Mutating a minibinder against a bacterial response regulator

The binder covers a helix and a neighbouring loop on its target, a surface that mixes nonpolar side chains with glutamates and glutamines. The target is a Rhizobium/Agrobacterium group response regulator with CheY-like receiver, AAA-type ATPase and DNA-binding domains, and the sequence here appears to be the receiver domain.

Target sequence: MNDTQIFAGIRVLIIEDEALVSMMLEEFLEQIGCRMMGTASRLDEAISKARSLPLDMALLDVNLAGEASFPVAEILTARDIPFIFVTGYGPLGLPADMRHIPVLAKPFQMAQLVDAMRMAAY

Starting binder, with 65 residues and three helices: QRRRPQRQSRNALLGFFRSLGDPERIRRLRERIERYAETAPPDDREYALELVDVLREARREAKAQ

Backbone model:
Amino acid sequence: MNDTQIFAGIRVLIIEDEALVSMMLEEFLEQIGCRMMGTASRLDEAISKARSLPLDMALLDVNLAGEASFPVAEILTARDIPFIFVTGYGPLGLPADMRHIPVLAKPFQMAQLVDAMRMAAY
Amino acid sequence: QRRRPQRQSRNALLGFFRSLGDPERIRRLRERIERYAETAPPDDREYALELVDVLREARREAKAQ
Repeated sequence: MNDTQIFAGIRVLIIEDEALVSMMLEEFLEQIGCRMMGTASRLDEAISKARSLPLDMALLDVNLAGEASFPVAEILTARDIPFIFVTGYGPLGLPADMRHIPVLAKPFQMAQLVDAMRMAAY
Repeated sequence: QRRRPQRQSRNALLGFFRSLGDPERIRRLRERIERYAETAPPDDREYALELVDVLREARREAKAQ
């Protein structure tokens, strides 16, 4: 059911301000075969990496250390890089043009993460 | 106003770490978290130590299979 081989070798950026959550996500993504291109915990760092890294997908926290990450989402969209939002706060208030992007609420399970990634990559 | 990230319950964390399946991956994650805890702020250190405990339990289960 949850075949993850379609993610083998895909280049992923994690944008998450909580280091422990980032570490957990990184280990899981490596297990399913993703190529980790980097992580970012601050908005300026995330913008720089979203502009410059070769990427196939990103995982993007909606609230990055108190700042909305929508500028990063705009960059990824302009590059045609699929992404998911990951959030602990229930992010009602997504811009209308971003409401179609999969949202993964924390806490989540492995299957939910894989399903959100599959929906975004589609 | 900084909002705290919602933290997972112990049972949810066990489920997540069980899905890693591989005892070696679980061990590597535990060691990364232990290293982070050495210099982490107090709130993160407390959570990191909880994660280490849950990871040890998940690893014991994975090795038993």

All structures are computer predictions, and each effect on binding is estimated by scoring the modelled interface, not measured. Each round mutates the template, meaning the best design so far.

1. What does L29->F/Y47->F do to the starting binder? The pair is predicted to tighten binding, and this design becomes the template. In helix 2, F29 lies against target M23, M24 and E27 as the leucine did, while in helix 3, F47 keeps the tyrosine's contact with target L20. Binder I33 now meets target M23, and binder R28 loses its salt bridge to target E27. A larger side chain at 29 or the loss of a hydroxyl at 47 may suit these largely nonpolar partners, but the two effects cannot be separated.

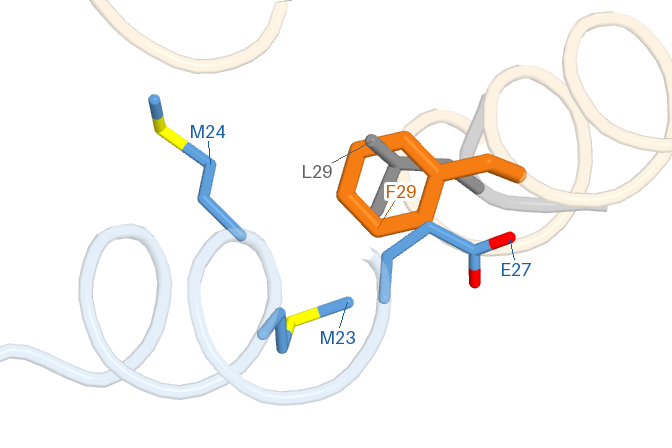
L29->F with target M23, M24 and E27, showing the old side chain in gray, the new one in orange and target residues in blue. Dashes in these pictures mark polar contacts in a single prediction; some don't hold up in repeat predictions, and the text doesn't count them.

2. How does S9->L fare in helix 1? It is expected to help, and it joins the template. The serine has no lasting contact, whereas leucine reaches target L20 and M24, probably burying more of this hydrophobic patch. The binder also shifts: its F16 and F17 leave target M24 and settle against target E27.

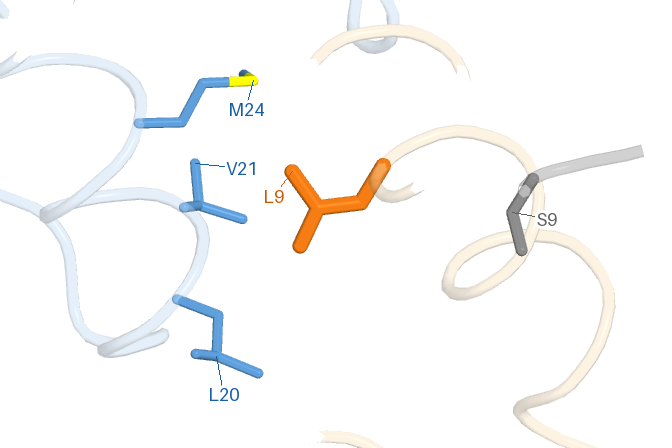
S9->L with target L20, V21 and M24, the old binder overlaid on the new pose.

3. What follows from L13->R, one turn further along? Predicted binding is much weaker, so L13 stays. The leucine rests on target M24, but arginine finds no stable partner. The binder moves, and its L9 loses target L20 and M24. A charged group seems poorly suited to this nonpolar spot.

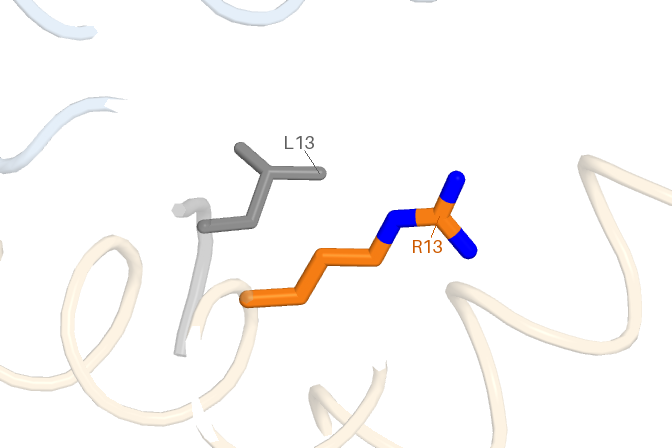
L13->R, with the old binder overlaid on the new pose.

4. What is the effect of L51->F in helix 3? The mutant is far inferior by the score and is dropped. Both side chains touch target L20, and binder L9 even adds a contact with target V21, so the contacts do not explain the loss.

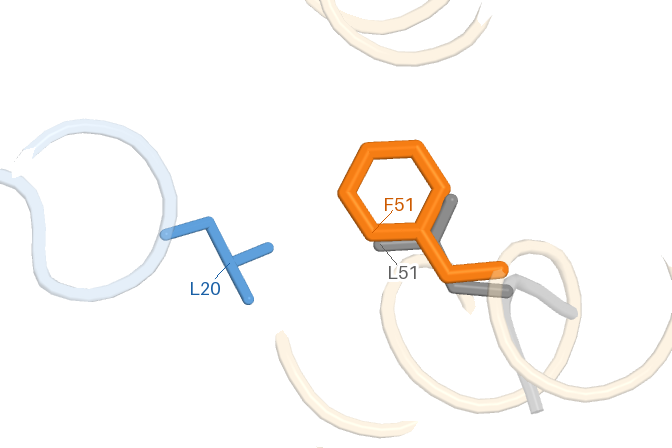
L51->F beside target L20.

5. How does Q8->V/L13->W/F29->R compare with the template? It is predicted to bind much more weakly and is set aside. V8 keeps the contact with target P107, and W13 touches target M23 as well as M24. R29 gives up the ring's contact with target M23 and forms salt bridges to target E26 and E27. Exposed charge pairs may be a poor trade for nonpolar packing, though any of the three mutations could be responsible.

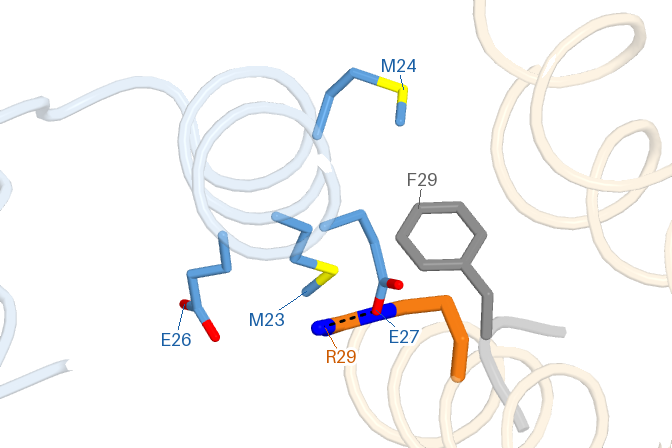
F29->R with target M23, M24, E26 and E27.

6. What happens with L9->A? This is expected to hurt badly, and the template keeps L9. Alanine cannot reach target L20 and M24 and only grazes target P107. New contacts from binder I33 and A48 to target L20 do not make up the difference. Together with round 2, this suggests that position 9 needs enough hydrophobic length to reach the patch.

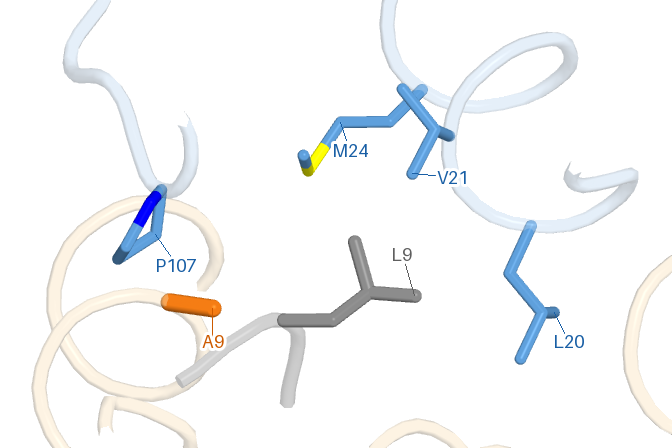
L9->A with target L20, V21, M24 and P107.

7. Where does A12->I/F29->W lead? The design is far inferior by the score, so neither mutation is kept. A12 only brushes target M24, F28 and F108, while I12 leans on target P107. W29 retains target M23 and E27, adding contact with E26 and a hydrogen bond to E27. Meanwhile binder L9 trades target L20 and M24 for V21. Added bulk at either site may pull that leucine out of place.

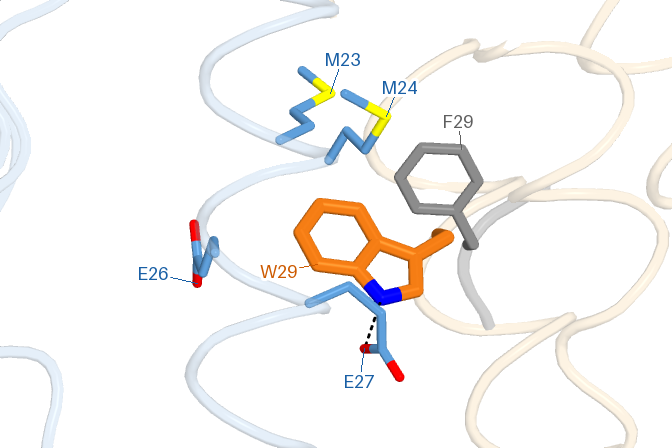
F29->W with target M23, M24, E26 and E27.

8. What does helix 2 make of F29->M/R32->F? Much weaker binding is predicted, and the template stands. In the template, both residues touch target M23, F29 also meets target E27, and R32 forms a salt bridge with target E26. Phenylalanine cannot supply that charge pair, but the mutant cannot be placed reliably on the target, so any explanation is tentative.

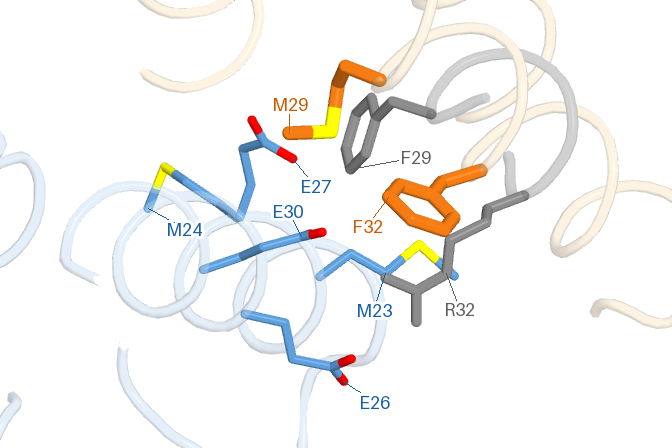
F29->M/R32->F with target M23, M24, E26, E27 and E30.

9. How does Q8->M play out? Predicted binding is about the same, and Q8 remains. Methionine lies against target P107 just as glutamine does, which suggests that this contact does not depend on the amide group.

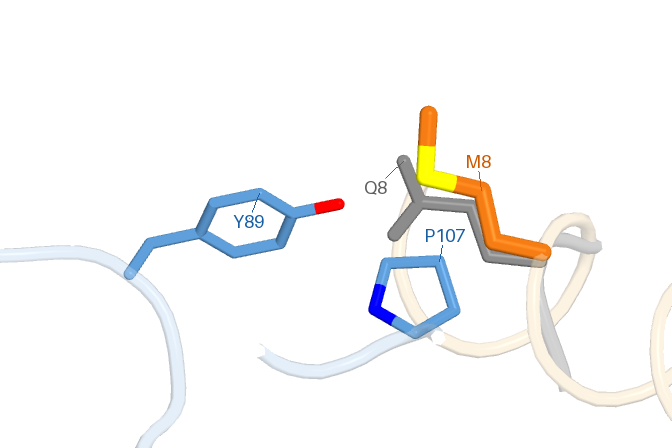
Q8->M with target Y89 and P107.

10. What comes of R25->L in helix 2? It is expected to hurt greatly and is discarded. The arginine forms a salt bridge with target E27 and hydrogen bonds to that residue's backbone and to target Q31. Leucine merely rests against Q31. Binder F17 also loses target E27, and binder L20 loses target Q31. The likely cost is the polar network, which a hydrocarbon side chain cannot replace.

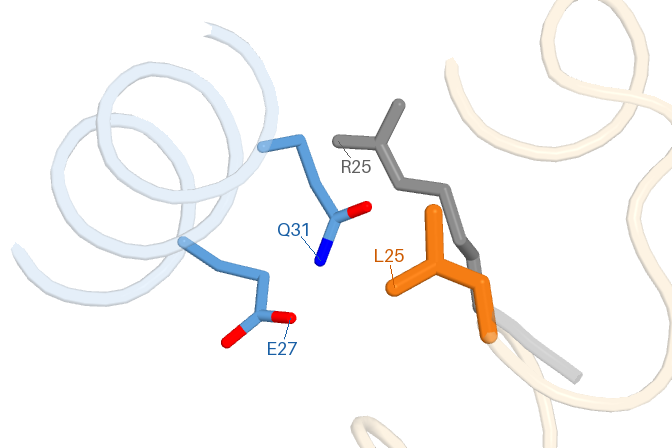
R25->L with target E27 and Q31, the old binder overlaid on the new pose.

11. And L20->P, in the binder's first helix? The mutant is predicted to bind more weakly, so the leucine stays. Proline loses the leucine's contact with target Q31, although binder R25 now packs against that glutamine. Lacking a backbone amide hydrogen, proline may also disturb the helix.

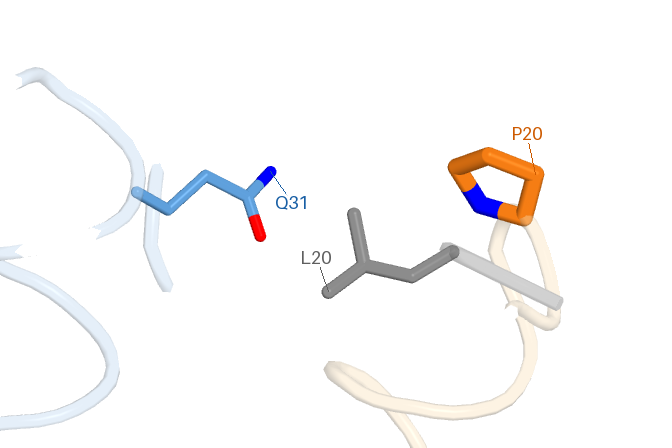
Binder L20->P beside target Q31.

12. What is the result of L13->V/R32->Y/Y36->F? By the score it is far inferior, and the template is unchanged. The mutations shorten the side chain that meets target M24, remove the charge paired with target E26, and take the hydroxyl off the ring covering target A19, L20 and M23. No trustworthy binding arrangement emerges, so the new contacts and each mutation's share of the loss are unknown.

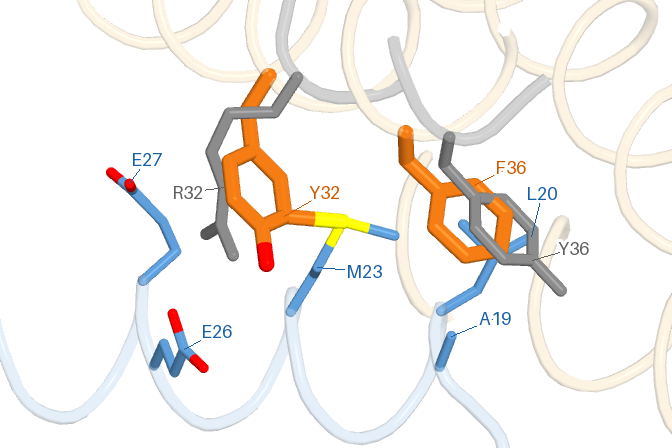
R32->Y/Y36->F with target A19, L20, M23, E26 and E27.

13. How does the binder respond to G15->E/V54->A/K63->L? It is predicted to bind more tightly, and all three mutations enter the template. Where glycine has no regular partner, E15 hydrogen bonds to Q109 in the target's loop. Positions 54 and 63 in helix 3 make no sustained target contact before or after, and binder L51 loses target L20. The new bond is a plausible cause, as is a steadier helix without glycine, but no variant tests E15 alone.

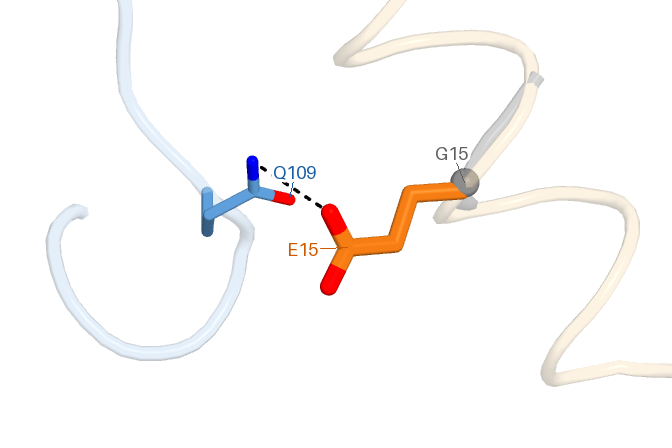
G15->E beside target Q109.

14. What about Q8->W/L20->N/R25->Q? The score is roughly level, and the mutations are not adopted. W8 extends from target P107 to M24, K106 and F108. N20 replaces packing against target Q31 with a hydrogen bond. Q25 loses the salt bridge but still hydrogen bonds to target E27 and Q31. Set beside round 10, this hints that hydrogen bonding matters more than charge at 25, although gains and losses could be cancelling.

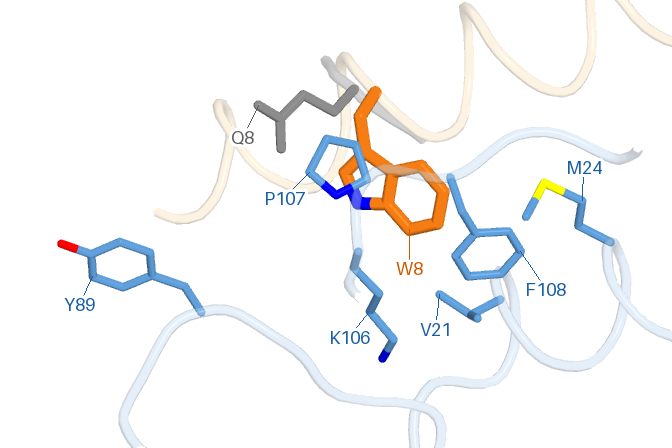
Q8->W with target V21, M24, Y89, K106, P107 and F108.

15. How does R25->L/F29->K turn out? Binding is predicted to be far weaker, and the pair is rejected. L25 touches target E27 without the arginine's polar bonds, while K29 makes a salt bridge to E27 but leaves target M23. As the binder shifts, its L9 slides from target L20 and M24 to K106 and P107, and its E15 loses target Q109. A positive charge at 29 does not appear to replace the arginine at 25.

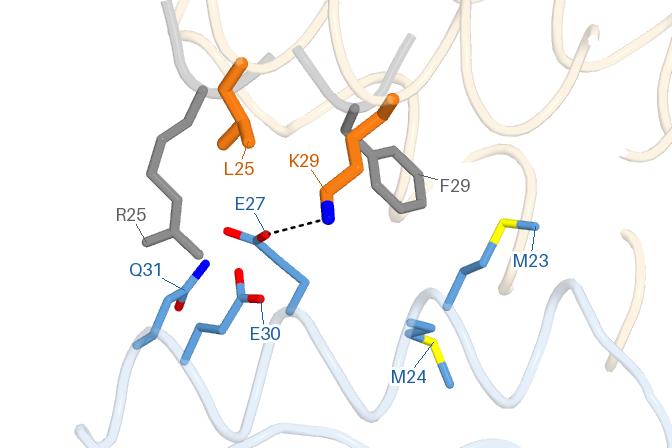
R25->L/F29->K with target M23, M24, E27, E30 and Q31.

16. What does Q8->F bring? Little change in binding is expected, so the template keeps Q8. Like tryptophan, the ring adds target M24, K106 and F108 to the existing contact with P107. The contacts do not reveal why this broader coverage earns no advantage.

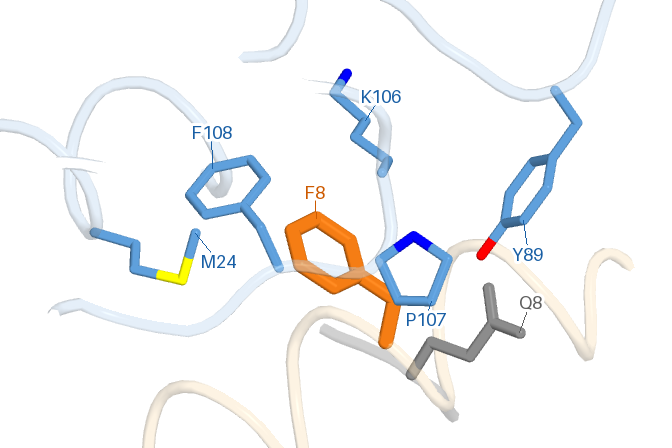
Q8->F with target M24, Y89, K106, P107 and F108.

The best design is the template from round 13, which carries S9->L/G15->E/L29->F/Y47->F/V54->A/K63->L. It is far superior to the starting binder by the score, and its interface is predicted with confidence.

Final sequence: QRRRPQRQLRNALLEFFRSLGDPERIRRFRERIERYAETAPPDDREFALELVDALREARREALAQ

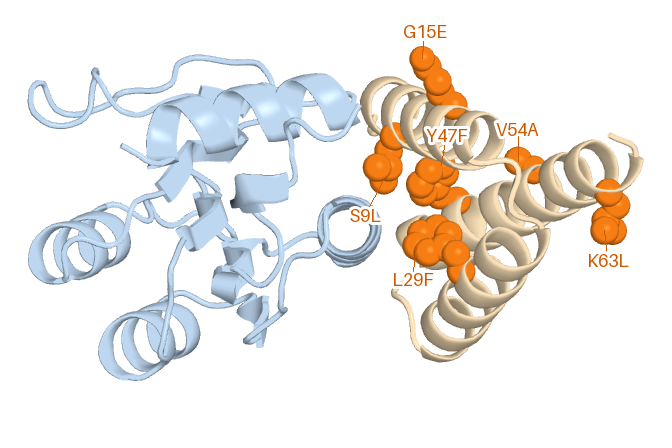
The final complex, with the target in pale blue, the binder in pale orange and side chains that differ from the start as orange spheres.

The predictions favor hydrophobic cover over target L20, V21, M23 and M24. The clearest evidence is for leucines at binder positions 9 and 13. Aromatic rings at 29, 36 and 47 complete the cover, though these positions are varied only alongside others, and the unmutated binder F16 lies across target E27, F28, Q31 and M110.

Around that patch, the predictions favor polar partners, above all a hydrogen bond donor such as arginine at binder position 25 for target E27 and Q31. With less direct support, they favor binder R32 for target E26 and binder E15 for target Q109. Binder position 8 accepts several side chains without a predicted gain.

In the binder, they argue against a small residue at 9, arginine at 13, proline at 20, leucine at 25 and phenylalanine at 51. Every combination that replaces F29 also fares much worse, even when it adds salt bridges or a hydrogen bond.